The target was an antitoxin component of a Campylobacter toxin-antitoxin system, with the sequence: MFEKSSVERLKKISDKISSILNKCEDGVAQALADEDVLQPAIMMQFINIHALLKGLQESNDLQALAIFSKDEIRAINAIRNIASHEYERLNFELIEIAIKDYLPTLNQKITSALKPYRKGKSEG

The starting design was an 82-residue helical minibinder: MSLIEEYRKSMAELKELLSNFIASGGEGSAVVAKKALAVLDILTELRATEKDPDNREETEEGFAELYALIELFVRKYRRFQQ

A model of the two together, with the target as the first chain:
Amino acid sequence: MFEKSSVERLKKISDKISSILNKCEDGVAQALADEDVLQPAIMMQFINIHALLKGLQESNDLQALAIFSKDEIRAINAIRNIASHEYERLNFELIEIAIKDYLPTLNQKITSALKPYRKGKSEG
Amino acid sequence: MSLIEEYRKSMAELKELLSNFIASGGEGSAVVAKKALAVLDILTELRATEKDPDNREETEEGFAELYALIELFVRKYRRFQQ
């Protein structure tokens, strides 16, 4: 159903979401306040997620892309822009809520869509 | 649908979602956060691409309104966590 390259991109997106959640395991606000290590690491993962989603869009695998609503694509783009630019405090507070409440729901949706492709299963 | 029309629809949806979040005492925070980020993205694109003077003014008013809504969302979110 999904192309092999789309499965690989989706797995990488899920891995990077999991990485963000793990970096925030002691507290999302605490992680985002760590300007030397955790904040830049988290922001880099958001930039990487955006790049992977962009690659998915360019592949034209419409079934794989349908996992993401138009709003979700826009939200991921907004987060990437915040991660790449000078930050306002309210933008960080919104990202905090997104990490706490939204990223887990997105990751569950991706991992559910990947269930048929576990252990390297692919569509040829 | 034009980008300015997409903004108007998305902002209206955000207001409804935020109202429901507040009325419920905290339900739907994920969808409010997602929609707020989506509206921010639409406004950012409008600021970069919109040429009609009235729409450009609406765009800047939209940014101000969005950040007021984000502030309200964050304040209520924190209150509901207590």

The site was largely helical. Target residues A75, A78, I79, L90, L94, I97 and A98 formed a nonpolar surface, bordered by Y102 and polar residues including D71, R74, N77, N91, E93 and D101. The binder met it mainly through helices 2 and 3. All structures and binding outcomes described here were computed, and none came from experiment. Each mutant was made from, and compared with, the best design so far, called the baseline.

## Mutant 1: L37V+V74H+Y77R

The predicted effect of L37V+V74H+Y77R was strongly negative. In the starting design, binder L37 lay against target A75, A78, I79 and L94, while on helix 3, V74 touched target E93 and Y77 hydrogen-bonded to target D101. The mutant could not be placed reliably on the target, and no single substitution could be blamed.

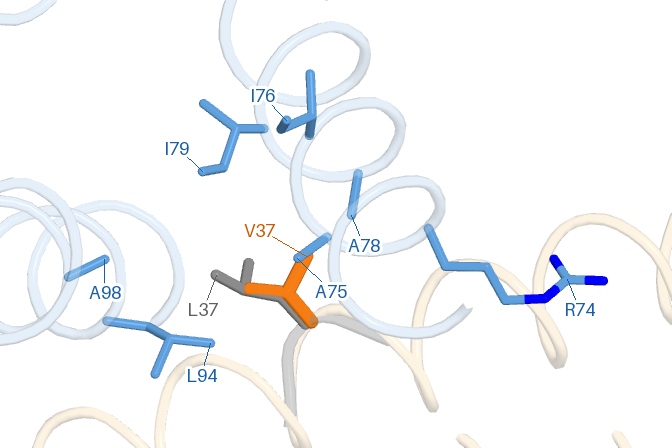
L37V, overlaid on the earlier design's pose near target A75, A78, I79 and L94, with the old side chain gray, the new one orange and target residues blue. These views use one predicted model apiece and draw its polar contacts as dashes; the text follows the consensus of the predictions, so the two can differ.

## Mutant 2: A30F+I42W+E71F

A30F+I42W+E71F was predicted to bind far more weakly. The original side chains had touched target D101 and Y102 from position 30, R74 from 42, and L90 from 71. The bulky aromatic replacements may have crowded the interface, but there was no dependable model of the complex to confirm this.

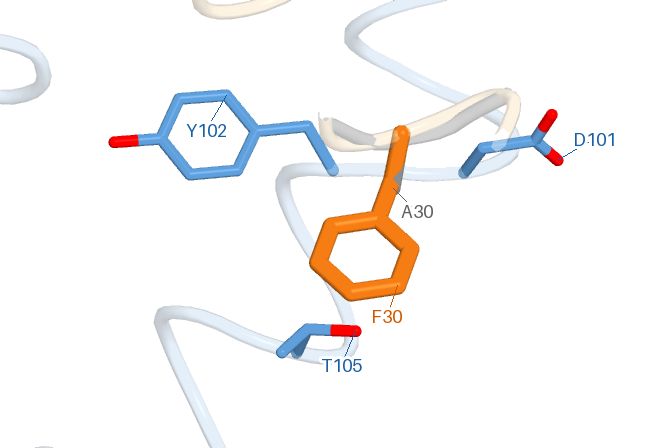
A30F beside target D101, Y102 and T105.

## Mutant 3: A30G+K34L+R79A

A30G+K34L+R79A had a positive predicted effect and became the baseline. On helix 2, L34 kept the lysine's contacts with target D71, E72 and Y102 and added A75, while G30 only grazed target D101 and Y102. Position 79 had no stable partner before or after. Binder A33 gained target I97, and binder I70 replaced E71 against target L90. A closer nonpolar fit was a plausible cause, although the substitutions were not tested separately.

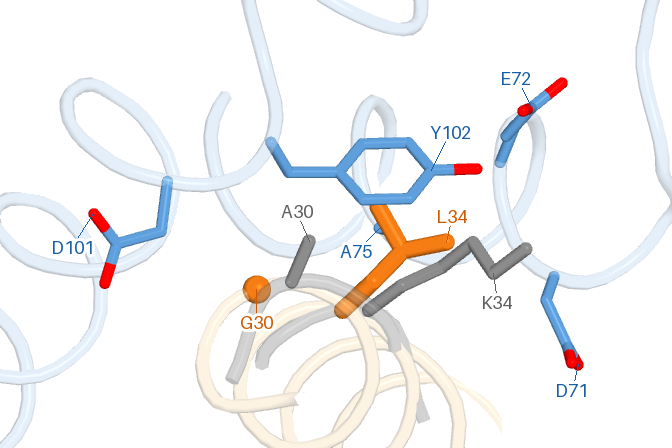
K34L and A30G with target D71, E72, A75, D101 and Y102.

## Mutant 4: G30I+L34M+F73Y

With G30I+L34M+F73Y, the design was predicted to bind more weakly. Binder I30 rested against target D101 and Y102, M34 lost target D71, and Y73 retained target L94 and I97. Nearby, binder S29 lost its hydrogen bond to target D101, and binder A33 parted from target I97 and A98. Bulk at position 30 may have propped this end of helix 2 away from the site.

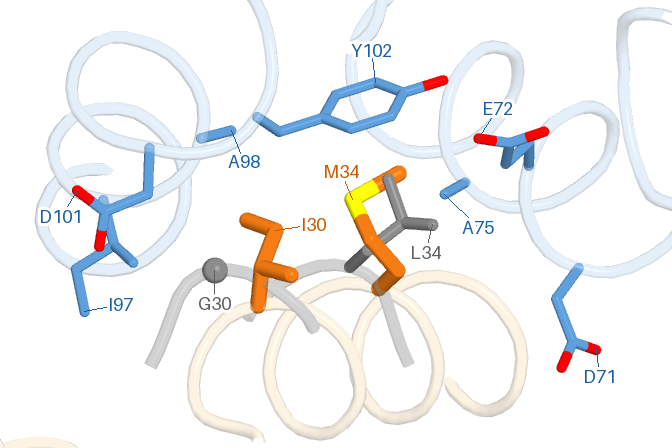
L34M and G30I near target D71, E72, A75, D101 and Y102.

## Mutant 5: A33W+L40Y+I42Q

The predicted effect of A33W+L40Y+I42Q was neutral, and the baseline stood. Binder W33 reached beyond target I97 and A98 to A75, I79, L94 and Y102, and hydrogen-bonded to the L94 backbone. Y40 only brushed target A78, and Q42 stayed against target R74. Binder L34 lost target A75, so gains and losses may have cancelled.

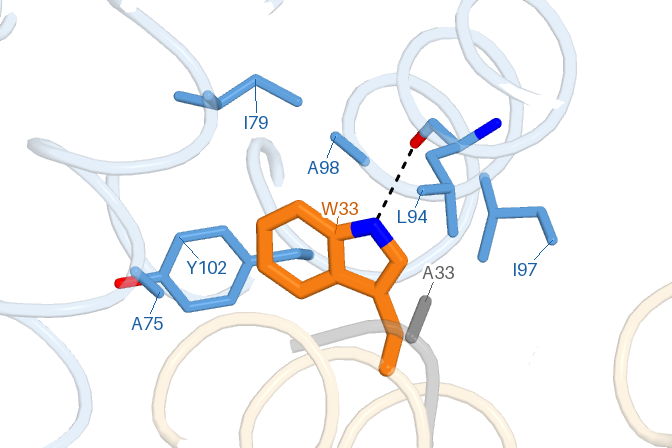
A33W among target A75, I79, L94, I97, A98 and Y102.

## Mutant 6: E57A

E57A left predicted binding essentially unchanged and was not kept. Neither glutamate nor alanine at this helix 3 position made lasting contact with the target, consistent with a charge that mattered little to the interface.

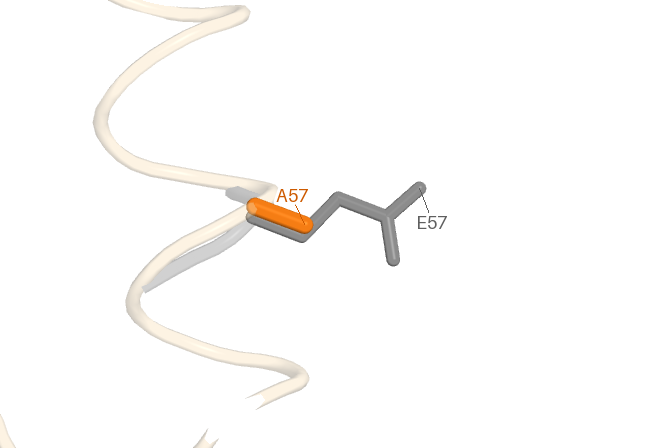
E57A, with no target residue close enough to be drawn.

## Mutant 7: Y77R

Y77R had a negative predicted effect. The helix 3 tyrosine had lain against target I97 and D101, hydrogen-bonding to the latter. Arginine kept the I97 contact and formed a salt bridge with D101, but also brought positive charge close to target K100. That repulsion, together with loss of the ring, probably outweighed the new ion pair.

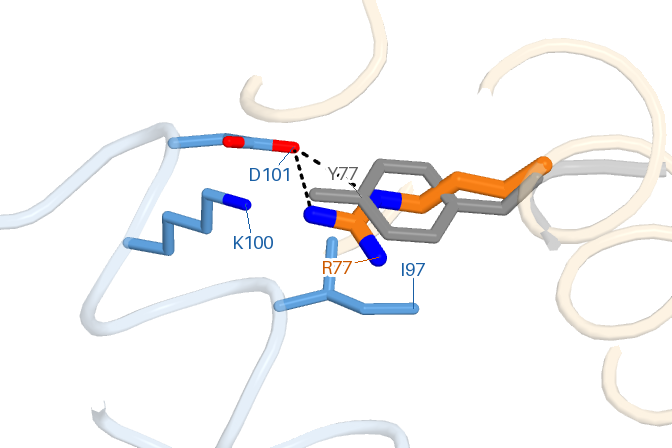
Y77R beside target I97, K100 and D101.

## Mutant 8: L40I

The L40I mutant was predicted to bind more tightly and was carried forward as the baseline. Leucine at this helix 2 position had only skimmed target I82 and N91, whereas isoleucine settled against target A78. The two residues are the same size, but isoleucine branches nearer the backbone, which apparently put its bulk within reach of the small alanine.

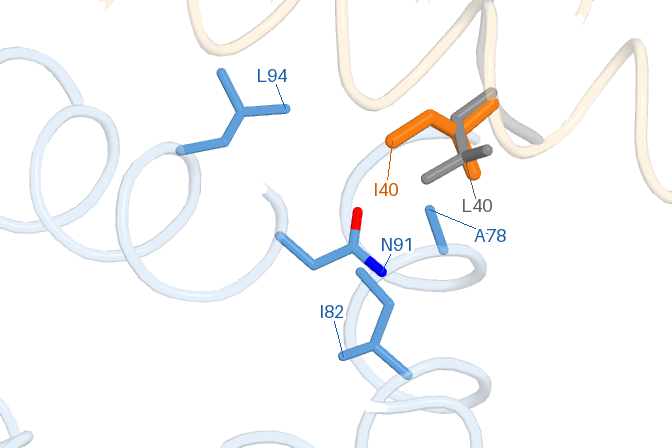
L40I with target A78, I82, N91 and L94.

## Mutant 9: E45R

For E45R, the predicted effect was strongly negative. The helix 2 glutamate had formed a salt bridge with target R74, and arginine replaced that attraction with neighbouring positive charges. Binder D41 also lost its contact and hydrogen bond with target N77, suggesting that the disturbance spread a turn along the helix.

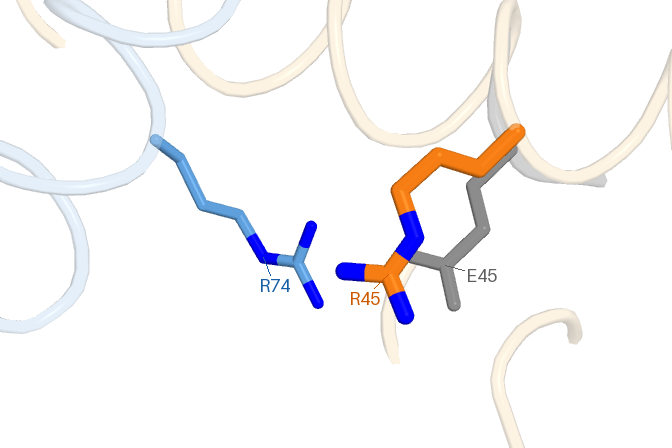
E45R beside target R74.

## Mutant 10: E71V

E71V was predicted to bind much more weakly. Valine at this helix 3 position made fuller contact with target L90 than glutamate had, and binder V31 gained target Y102, but binder I40 lost target A78. A shift in the binder's seating was possible, though these contacts did not readily explain so large a loss.

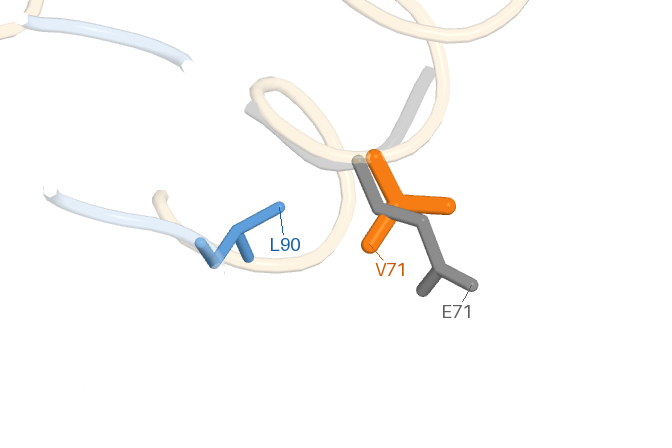
E71V next to target L90.

## Mutant 11: L37R

L37R had a large negative predicted effect. Leucine had occupied the nonpolar centre of the site, among target A75, A78, I79 and L94. Arginine lost I79 while hydrogen-bonding to the A78 backbone, and binder D41 parted from target N77. New contacts from helix 3 to target Y87 and L90 did not compensate, probably because burying a charge among hydrocarbon side chains is costly.

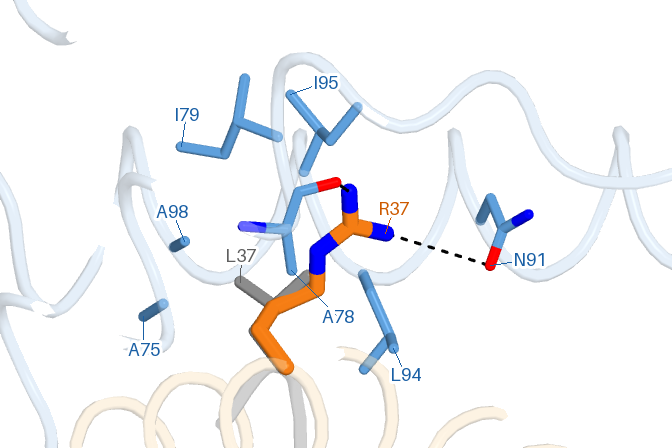
L37R among target A75, A78, I79 and L94.

## Mutant 12: L37A

With L37A, the design was predicted to bind far more weakly. Alanine reached only target A75, giving up A78, I79 and L94. Taken with the arginine result, this suggested that position 37 needed both nonpolar character and enough volume to fill the space.

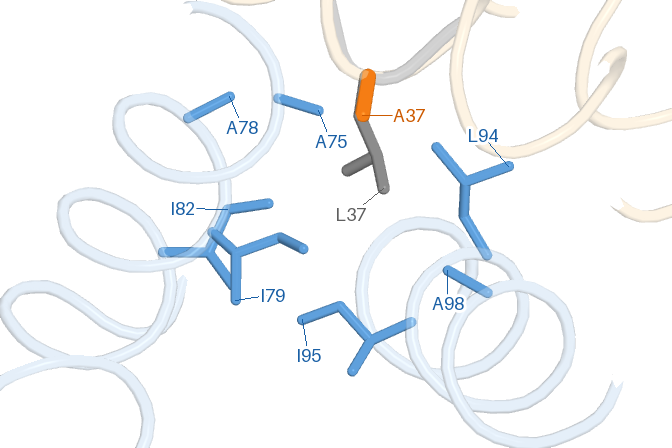
L37A with target A75, A78, I79 and L94.

## Mutant 13: L34N+A38Y+I70M

The combination L34N+A38Y+I70M had a strongly negative predicted effect. Binder N34 kept only target Y102, losing D71, E72 and A75. Y38 extended from target D71 to K70 and R74, and M70 preserved the contacts with target L90 and L94. Binder I40 also lost target A78. Poorer packing along helix 2 was a likely cause, but each substitution's share remained unknown.

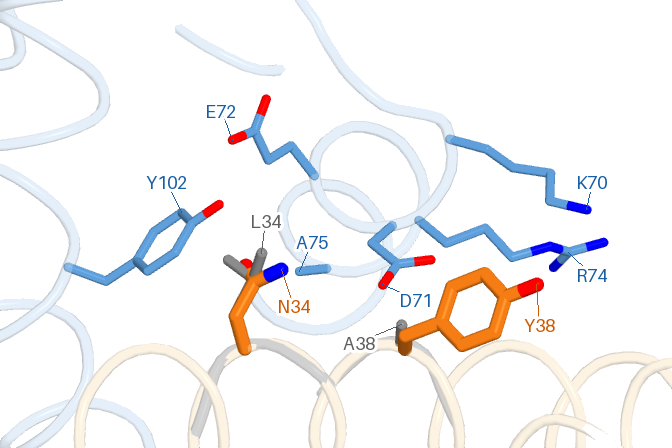
L34N and A38Y near target K70, D71, E72, R74, A75 and Y102.

## Mutant 14: I70V

The I70V mutant was predicted to bind much more weakly. Isoleucine on helix 3 had spanned target L90 and L94, whereas valine, one carbon smaller, touched only L94. Contact between binder I40 and target A78 disappeared too, so this small truncation may have altered how both helices sat on the site.

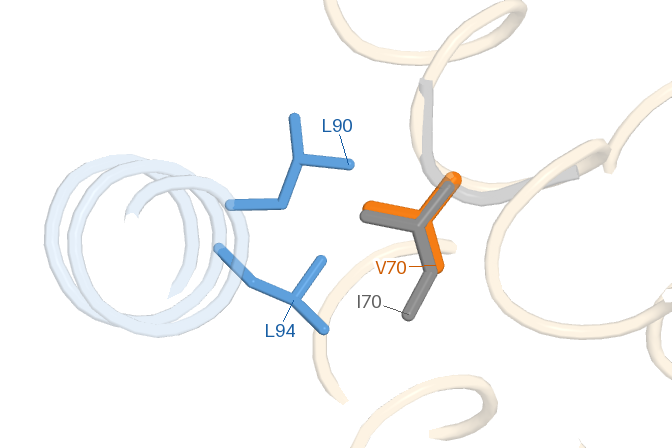
I70V beside target L90 and L94.

## Mutant 15: A38M+D41S+R78N

The predicted effect of A38M+D41S+R78N was large and negative. Binder S41 hydrogen-bonded to target R74 and N77, but lacked the aspartate's salt bridge to R74 and contact with target A78. On helix 3, N78 gave up the arginine's salt bridges to target E93 and E96. Although binder M38 added contact with target R74, the missing charge pairs plausibly dominated.

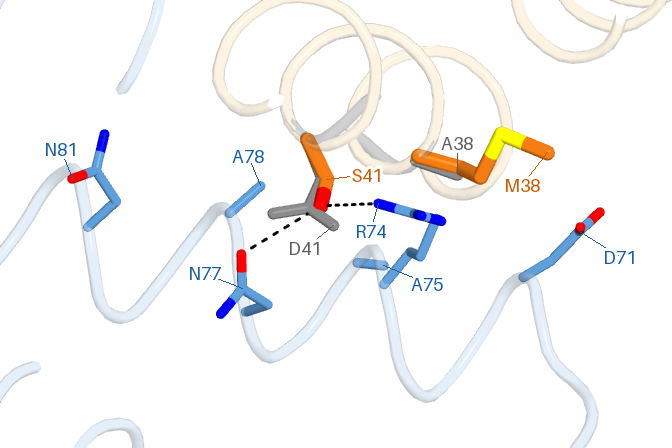
D41S and A38M with target D71, R74, N77 and A78.

## Mutant 16: E6Y+Y67W+Y77F

E6Y+Y67W+Y77F was predicted to bind far more weakly. On helix 1, Y6 leaned against target K70 and R74 in place of a salt bridge to R74. Binder W67 lost target L90 and the hydrogen bond to target N91, while F77 kept target I97 but had no hydroxyl to offer D101. Each substitution removed a polar interaction, and any of them could have contributed.

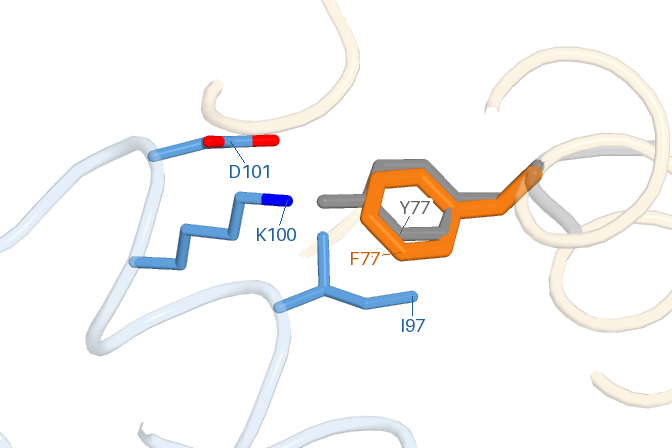
Y77F near target I97, K100 and D101.

## Mutant 17: A33Y

For A33Y, the predicted effect was strongly negative. Tyrosine kept the alanine's contacts with target I97 and A98 and added D101 and Y102, hydrogen-bonding to their backbone. However, binder L34 lost target A75, and binder A36 lost target L94. Since tryptophan had been tolerated here in mutant 5, albeit with other substitutions, the placement of the ring seemed a likelier cause than size alone.

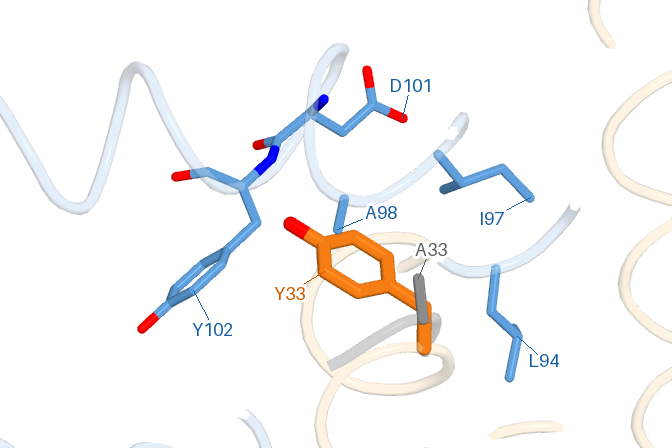
A33Y among target L94, I97, A98, D101 and Y102.

## Mutant 18: A36G

A36G was predicted to bind about as tightly as the baseline and was not adopted. Removing the methyl group from helix 2 left only a glancing contact with target L94, while binder V31 gained target Y102. Either the methyl contributed little or the new contact offset its loss.

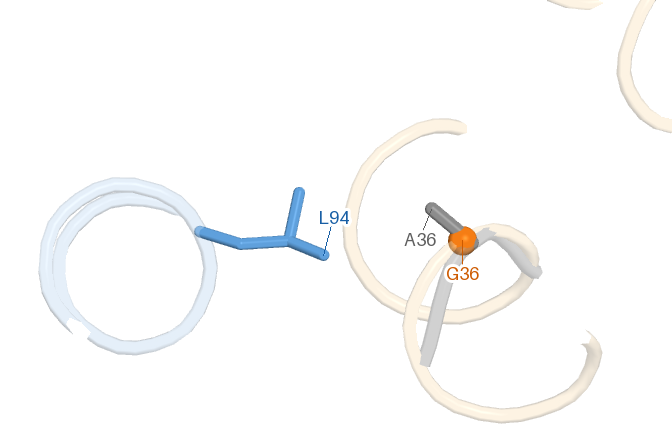
A36G next to target L94.

## Mutant 19: G30N+I42E+Y67K

G30N+I42E+Y67K had a large negative predicted effect. Binder N30 met target D101 and Y102 more fully, and E42 added a salt bridge to target R74. Against this, K67 scarcely reached target L90 and lacked the tyrosine's hydrogen bond to target N91, and binder L34 lost target A75. The missing ring at 67 or crowding at 30 may have been responsible.

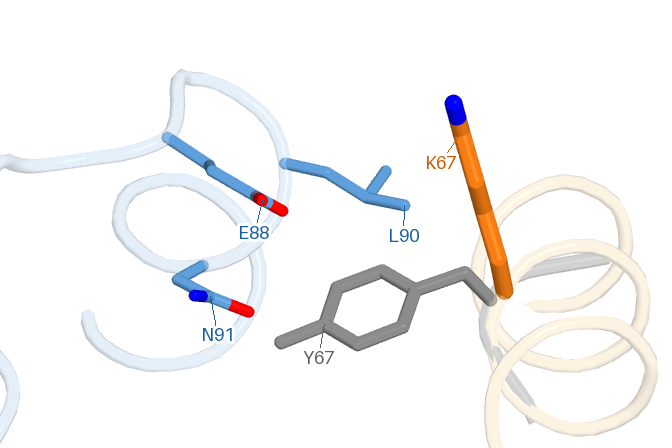
Y67K near target E88, L90 and N91.

## The final design and the target's preferences

The best design overall was mutant 8, which carried A30G+K34L+L40I+R79A and was predicted to bind far more tightly than the start.

Its sequence was: MSLIEEYRKSMAELKELLSNFIASGGEGSGVVALKALAVIDILTELRATEKDPDNREETEEGFAELYALIELFVRKYRAFQQ

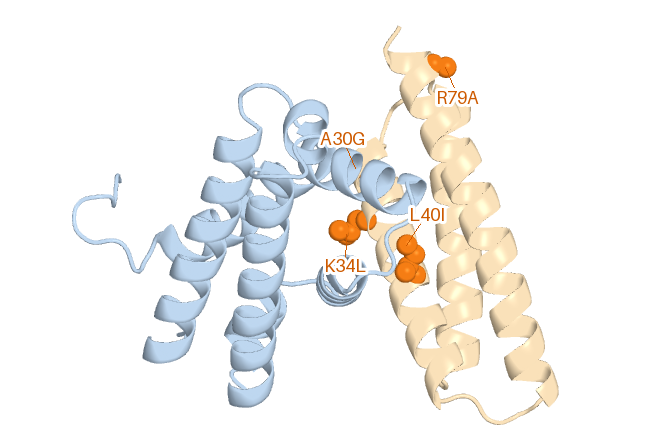
The final complex, with the target pale blue, the binder pale orange and the side chains that differ from the start as orange spheres.

The predictions favored closely fitted aliphatic side chains at the centre of the interface: leucine at binder position 37 against target A75, A78, I79 and L94, isoleucine at 40 against target A78, and isoleucine at 70 across target L90 and L94. Leucine at 34 and glycine at 30 also appeared favorable, although that evidence came only from combined substitutions.

Around this centre, they favored complementary polar groups, most clearly binder E45 opposite target R74 and binder Y77 hydrogen-bonded to target D101. Combined mutants gave less direct support for binder E6 and D41 near target R74, binder Y67 at target N91, and binder R78 facing target E93 and E96.

The predictions argued against shrinking binder positions 37 or 70, placing arginine at 37, 45 or 77, and introducing tyrosine at 33 or valine at 71. Added contacts often brought no predicted gain when existing ones were displaced, so the favored side chains were those that fitted the target while leaving the rest of helix 2 in contact with it.